# Side chains at the interface of a minibinder and TIC 32

The target was the chloroplastic short-chain dehydrogenase TIC 32 from Phaseoleae.

Target sequence: MWVWPFSRKGGSGFSSSSTAEEVTHGIDGTYLTAIVTGASSGIGAETARVLALRGVHVIMGVIDMIGANNVKEAILKQIPTAKVDIMELDLSSMESVRNFAAKFNSSGLPLNILM

Starting minibinder sequence: QPSPEDDPNWPAIREFASLAEARVSPEAQRRIEASIPPAEELLRAITGSDVRFEPVSPGTAAYVARYREGGENREVLVVFLVD

The two are predicted to dock like this:
């Protein structure tokens, strides 16, 4: 039994044989929407990649918009059909949280998973 | 557990939850508990409701956030990412 998900500190997290990828094999996440916080690097980026691989619509909630765009582009290069969007989110700022919520609610997307 | 009644995707959500049921160390548990307040703030902002966090099973990184919307009980899977 292992703790979901793992990635190496400072690593890219884009290994095709990661533990998260292996244990989610066969799960169909189509029609699900997830918010992944801290998705611009590390464990968050790998989580976003694997959820997208399983069909989940991923909203990357990040402070580093440039870093998140690099992650999104890498995901789309590997998984051209992935549904990945980026939205700015600073969990230490109530203004940022409120702005994020307003934008997310206007999108009409369900919220099923938060990471 | 009856909720969510109308979500045909709940079986898939449960499969993702089961992957995070591994027991976490006491240090990881403290980090998870410190992360609950900002997660609650985000979920309150999105849902417009107070939410209640309950672990999927004791000592794991997976929680269910429950709230009421329009007289219906709603649930969101919350997974805390630990190193």
């Amino acid at each position: 039994m292992w703790v979901w998900p793992f990635s190496r500190k400072g690593g890219s997290g884009f290994s095709s044989s990661s533990t998260a990828e292996e244990v989610t094999h066969g799960i169909d996440g189509t029609y699900l929407t997830a918010i992944v916080t801290g998705a611009s690097s590390g464990i968050g980026a790998e989580t976003a990649r694997v959820l997208a691989l399983r069909g989940v619509h991923v909203i990357m909630g990040v402070i580093d918009m440039i870093g998140a765009n690099n992650v999104k582009e890498a995901i789309l290069k590997q998984i051209p059909t992935a549904k990945v969007d980026i939205m700015e989110l600073d969990l230490s700022s109530m203004e940022s949280v409120r702005n994020f919520a307003a934008k997310f609610n206007s999108s009409g997307l369900p919220l099923n998973i938060l990471m | 557990q009856p909720s969510p009644e109308d979500d045909p995707n709940w079986p898939a959500i449960r499969e993702f939850a089961s992957l995070a049921e591994a027991r976490v160390s006491p240090e990881a548990q403290r980090r998870i508990e410190a992360s609950i307040p900002p997660a609650e703030e985000l979920l309150r902002a999105i849902t417009g409701s107070d939410v209640r966090f309950e672990p999927v099973s004791p000592g794991t990184a997976a929680y269910v956030a429950r709230y009421r919307e329009g007289g219906e009980n709603r649930e969101v899977l919350v997974v805390f990412l630990v190193d």

All structures and effects on binding described here were computed rather than measured, and are at best reasonable estimates.

## The first helix

The first mutant combined p.Asn9Tyr and p.Phe16Leu, which compromised predicted affinity relative to the template, meaning the best design so far (here, the starting one). Binder Asn9 had touched target Tyr31 and Leu32, while binder Phe16 had nestled among target Thr24, Ile27, Leu32, Leu51, Val56 and Ile113. The mutant could not be placed reliably on the target, so its contacts were unknown, and neither swap could be blamed alone.

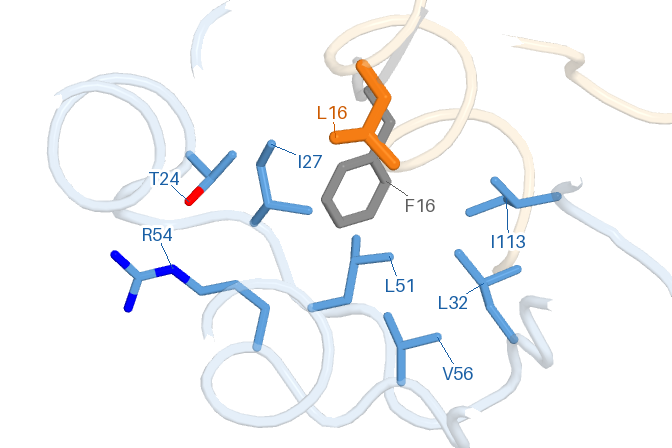
The p.Phe16Leu swap, with the old side chain in gray, the new one in orange and target residues, including Ile27, Leu32 and Leu51, in blue. Each close-up shows one of several predicted models, with close polar atoms joined by dashes; the description keeps to bonds found in a majority of the models.

The p.Glu15Arg mutant was predicted to be a far better binder than the template, and replaced it. Both side chains lay against target Ile27, but binder Phe16 now reached target Arg54, and binder Ser18 touched target Val23 and hydrogen-bonded to its backbone. Binder Leu19 and Leu77 lost target Val23 and Ile113, respectively. A positive charge may have suited this stretch of the target, which includes the acidic Asp28.

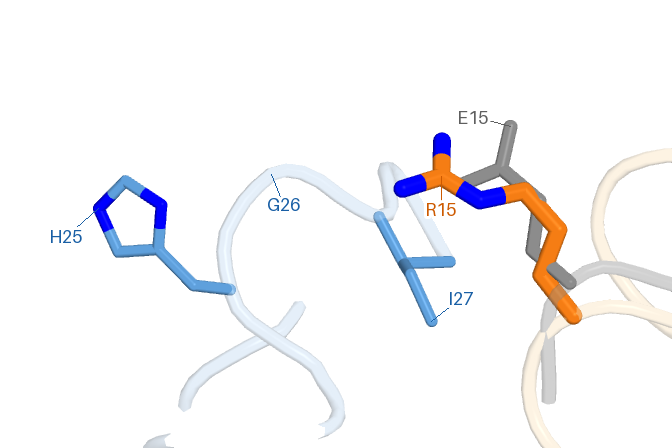
The p.Glu15Arg swap beside target His25, Gly26 and Ile27.

## The second helix

Where p.Leu42Trp and p.Ala45Tyr were made together, modelled affinity fell steeply. Binder Leu42 had occupied a hydrophobic patch formed by target Leu89, Leu91, Val97, Phe100 and Leu114; tryptophan reached target Ile35 but lost Phe100. Binder Ala45 had only grazed the target, whereas tyrosine leaned on target Met94, Val97 and Arg98. The rings may have been too bulky, although their effects were not separated.

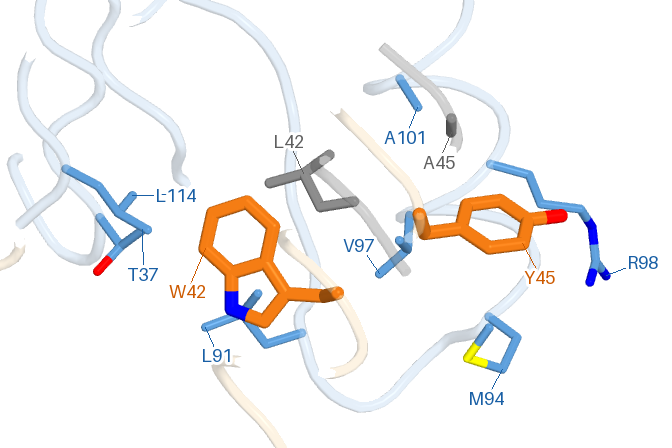
The p.Leu42Trp and p.Ala45Tyr swaps among target Leu91, Met94, Val97, Arg98 and Leu114.

The predicted consequence of p.Pro37Glu was weakened binding. Neither residue at this second-helix position made lasting contact with the target, yet binder Ser18 let go of target Val23, and binder Leu43 of target Leu114. Proline restricts the backbone, so its removal may have altered how the helices sat.

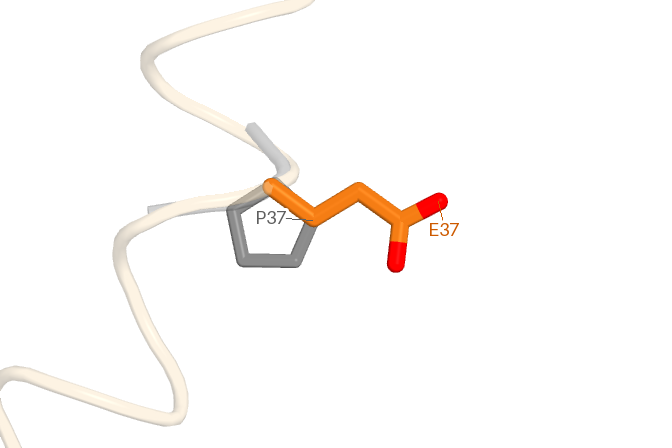
The p.Pro37Glu swap, with no target residue near enough to draw.

Carrying p.Leu42Lys, the binder was expected to attach far less firmly. Of leucine's partners, lysine kept only target Leu91 and Val97. The binder shifted, its Leu43 leaving target Leu114 and its Ile46 leaving target Phe104 and Leu111. Burying a charge among nonpolar side chains is costly, which probably explained the disruption.

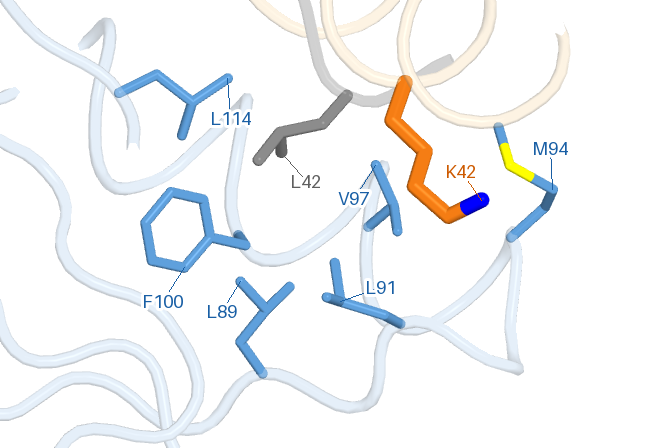
The p.Leu42Lys swap with target Leu89, Leu91, Val97, Phe100 and Leu114.

For p.Leu42Phe, computed binding was lower. Phenylalanine retained all of leucine's partners and added target Ile35, while binder Ile46 gained target Phe100 and binder Leu81 lost target Thr47. Touching more residues thus brought no benefit, suggesting that the patch preferred leucine's size and shape to a rigid ring.

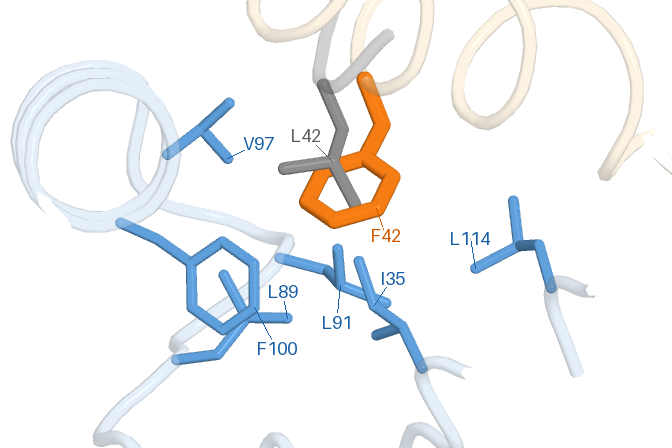
The p.Leu42Phe swap amid target Ile35, Leu89, Leu91, Val97, Phe100 and Leu114.

## The loops and the helical faces

Together, p.Asp6Asn and p.Ser57Ala left predicted affinity about the same. Both positions lay in binder loops and had no consistent target contact before or after. The template still carried only p.Glu15Arg.

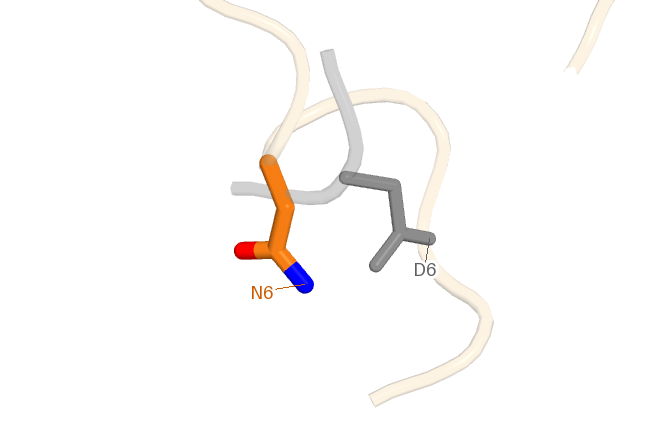
The p.Asp6Asn swap, with no target residue within drawing range.

The mutant with p.Phe16Met and p.Val76Ile was modelled as a worse binder than the template. Methionine kept only target Ile27, Leu51 and Ile113 from the ring's broad pocket, and binder Ser18 and Leu19 lost target Val23 and Ala20, respectively. On the binder's second strand, isoleucine touched target Leu111 and Ile113 just as valine had. The contacts pointed toward position 16, without isolating it.

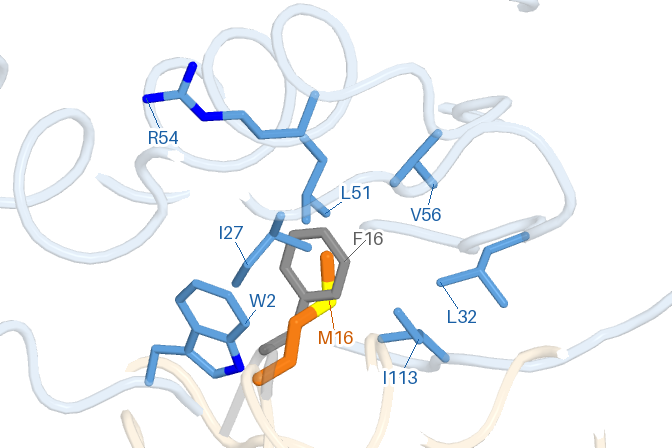
The p.Phe16Met swap near target Ile27, Leu32, Leu51, Val56 and Ile113.

Where p.Phe16His was made, predicted affinity dropped sharply. Histidine hydrogen-bonded to the backbone of target Val23 and retained only Ile27 from the pocket. The binder moved, its Ile13 losing target Leu32 and Asn112 and its Arg15 losing target Ile27. A smaller, polar ring apparently could not stand in for phenylalanine in these largely hydrophobic surroundings.

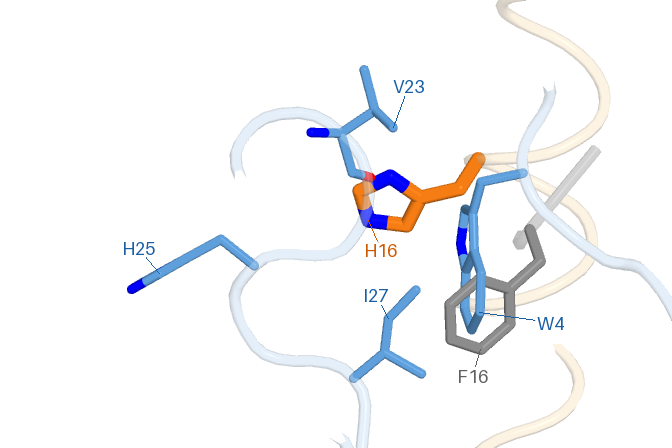
The p.Phe16His swap, with the old binder overlaid on the new pose, near target Trp4, Val23, His25 and Ile27.

The computed consequence of p.Ile46Val with p.Phe53Leu was weakened binding. Like isoleucine, valine on the second helix touched target Ala101, Phe104 and Leu111 and made a backbone hydrogen bond to target Asn105. Binder position 53, in a loop, had no stable target contact either way. The contacts did not explain the decline.

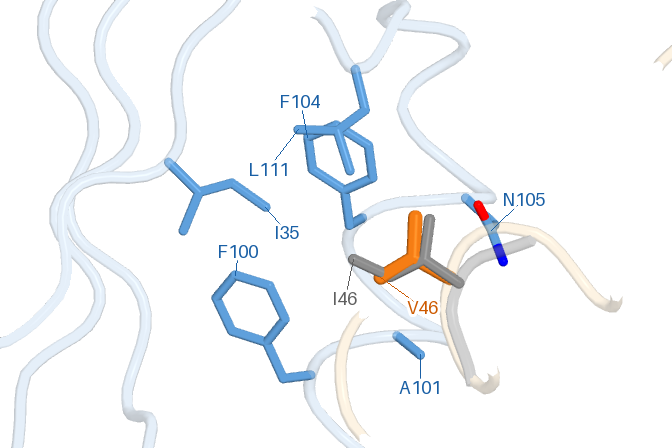
The p.Ile46Val swap facing target Ala101, Phe104, Asn105 and Leu111.

Carrying p.Ala12Val and p.Glu75Val, the binder was predicted to attach more firmly, and both swaps joined the template. On the first helix, Ala12 had only brushed target Ile27, Asp28 and Leu32, whereas valine rested against Leu32. On the second strand, Val75 skimmed target Leu111 and Asn112, where glutamate had made no lasting contact. Binder Leu43 also gained target Leu111. Extra nonpolar contact was a plausible cause, but neither swap could be credited alone.

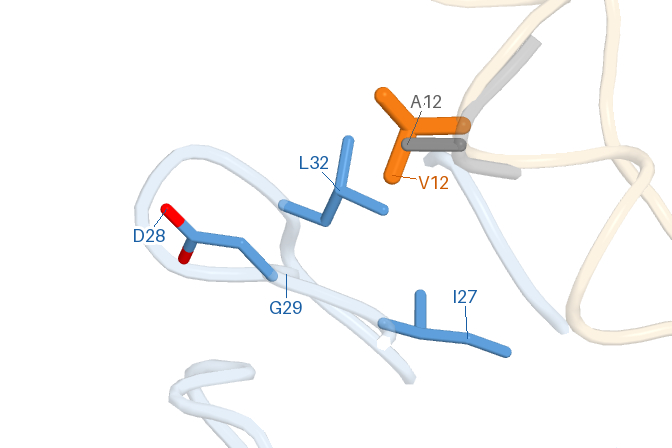
The p.Ala12Val swap next to target Ile27, Asp28, Gly29 and Leu32.

## The paired strands

For p.Val79Met with p.Leu81Met, modelled binding held roughly steady, and the template stayed as it was. Binder position 79 kept its backbone hydrogen bond with target Leu114 and its contact with target Met115. In the following loop, binder Met81 added target Gly44 to leucine's partners, Ile43, Thr47 and Met115. These positions appeared to tolerate another hydrophobic side chain.

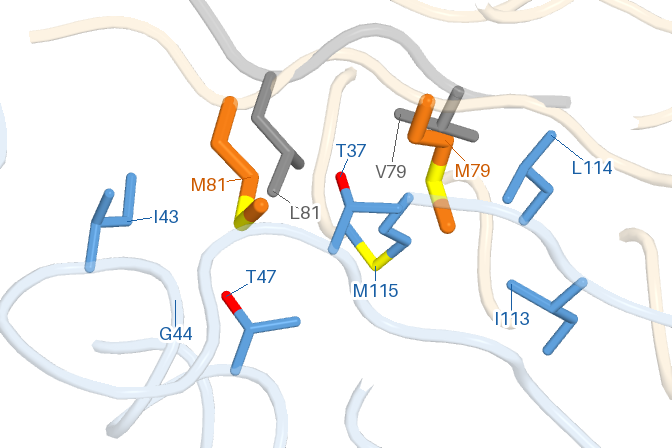
The p.Leu81Met and p.Val79Met swaps with target Ile43, Gly44, Thr47, Leu114 and Met115.

The p.Leu77Val swap compromised predicted affinity. The backbone hydrogen bonds from this strand position to target Asn112 and Leu114 survived. The losses came elsewhere, as binder Phe16, Ser18 and Leu42 stopped packing against target Gly29, Val23 and Leu114, respectively. Leucine may therefore have helped to position the binder's helices.

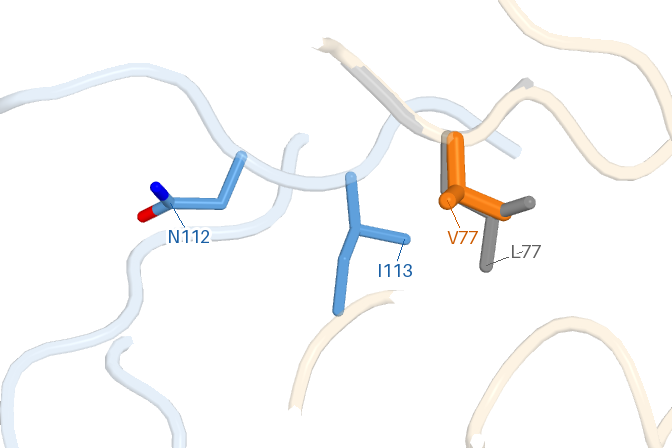
The p.Leu77Val swap opposite target Asn112 and Ile113.

The mutant pairing p.Ser18Val with p.Val76Met was computed to be a worse binder than the template. Binder Val18 still touched target Val23 but, lacking serine's hydroxyl, made no hydrogen bond to its backbone. Binder Met76 kept target Leu111 and Asn112 but lost Ile113, and binder Leu43 parted from target Leu111. Either swap could have contributed.

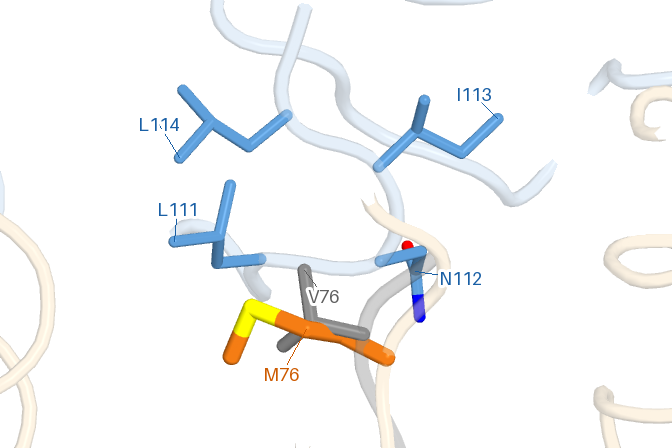
The p.Val76Met swap alongside target Leu111, Asn112, Ile113 and Leu114.

## Around target Ile27

Where p.Arg15Tyr and p.Ser18Met were combined, expected affinity fell a long way. Tyrosine still lay on target Ile27, but methionine lost serine's hold on target Val23. Binder Phe16 also lost target Gly29 and Leu32, and binder Leu19 lost target Met115. Removing both the charge and the hydroxyl may have loosened the first helix.

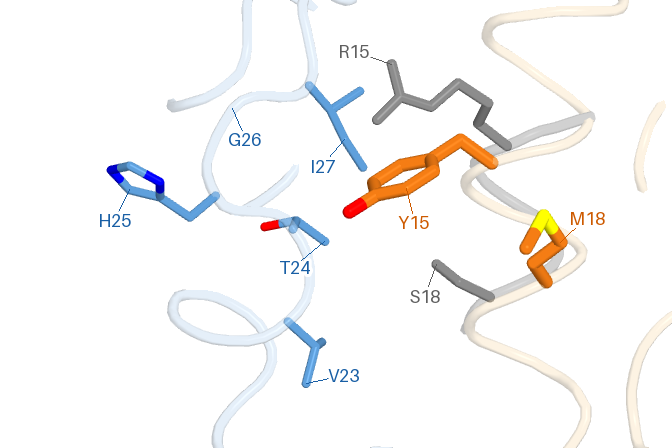
The p.Ser18Met and p.Arg15Tyr swaps along the target stretch from Val23 to Ile27.

The predicted consequence of p.Arg15Glu with p.Glu21Ser was weakened binding. Binder Ser21, in a loop, just reached target Pro5, where glutamate had lacked a regular partner. Binder Glu15 kept target Ile27, and binder Leu19 regained target Val23, but binder Phe16 lost target Gly29 and Arg54, and binder Ser18 lost its hydrogen bond. This largely reversed the changes seen with p.Glu15Arg, supporting a role for arginine despite the accompanying swap.

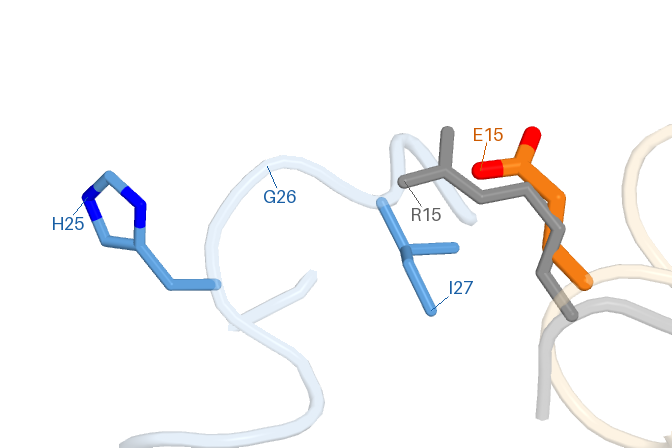
The p.Arg15Glu swap beside target His25, Gly26 and Ile27.

Carrying p.Phe16Ile, the binder was expected to attach less firmly. Isoleucine touched only target Trp4 and Ile27, abandoning most of the pocket. Binder Ile13 lost target Leu32 and Asn112, and binder Ser18 lost its hydrogen bond. New contacts, including a hydrogen bond from binder Arg15 to the backbone of target His25, did not compensate. Hydrophobicity alone seemed insufficient without phenylalanine's large, flat ring.

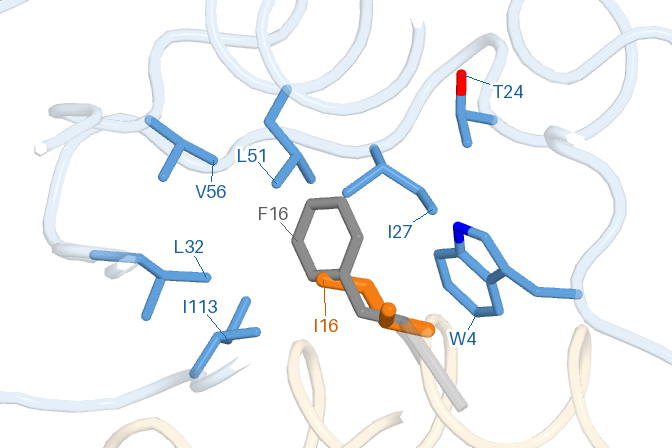
The p.Phe16Ile swap with target Trp4, Ile27, Leu32, Leu51 and Ile113.

## The second helix, the loops and the strand edge

For p.Ser35Arg with p.Phe53Leu, predicted binding was higher, and both swaps entered the template. Neither binder position, 35 in the second helix or 53 in a loop, held a target contact before or after, and binder Leu43 lost target Leu111, so the contacts left the gain unexplained. Because p.Phe53Leu had also appeared in a mutant that fared worse, its own effect remained uncertain.

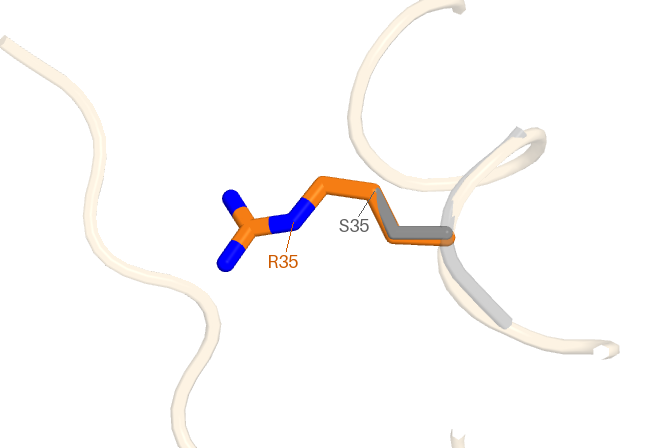
The p.Ser35Arg swap, with no target residue close enough to show.

Together, p.Val12Asn and p.Leu77Asn severely compromised modelled affinity. Binder Asn12 only grazed target Ile27, Asp28 and Leu32, where valine had rested on Leu32, while binder Asn77 retained the backbone hydrogen bonds to target Asn112 and Leu114. The binder shifted, its Ser18 releasing target Val23 and its Leu19 trading target Ala20 for Val23. A polar amide probably fitted poorly at one or both of these formerly hydrophobic positions.

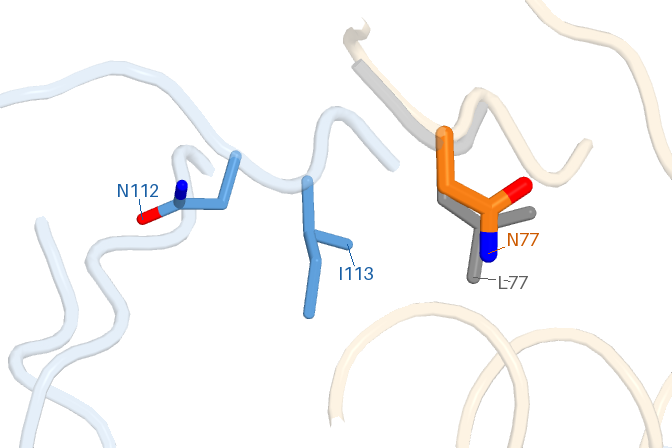
The p.Leu77Asn swap opposite target Asn112 and Ile113.

## The whole interface

The best design carried p.Ala12Val, p.Glu15Arg, p.Ser35Arg, p.Phe53Leu and p.Glu75Val. It was predicted to bind far better than the starting design, and its interface was modelled with confidence.

Final minibinder sequence: QPSPEDDPNWPVIRRFASLAEARVSPEAQRRIEARIPPAEELLRAITGSDVRLEPVSPGTAAYVARYREGGENRVVLVVFLVD

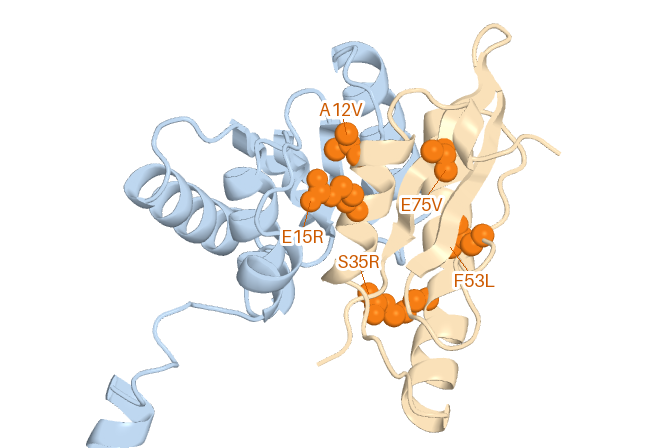
The whole final complex, with the target in pale blue, the binder in pale orange and the side chains that differ from the start as orange spheres.

On the binder's first helix, the predictions favored phenylalanine at 16, filling the pocket around target Ile27, Leu32, Leu51 and Ile113, and arginine at 15. Paired swaps also suggested valine at 12, against target Leu32, and serine at 18, bonding to the backbone of target Val23. On the second helix, the predictions favored leucine at 42 for the patch around target Leu91, Val97 and Phe100 and, less certainly, isoleucine at 46.

The binder's second strand paired with target Asn112 and Leu114 through the backbone at positions 77 and 79. Leucine was favored at 77 and, tentatively, valine at 76, while methionines were tolerated at 79 and 81. Binder Arg35, Leu53 and Val75 belonged to the best design, but none was tested alone.

The predictions argued against smaller or polar replacements at binder position 16, glutamate at 15, lysine or aromatic rings at 42, and glutamate in place of Pro37, even though that proline had no lasting contact with the target.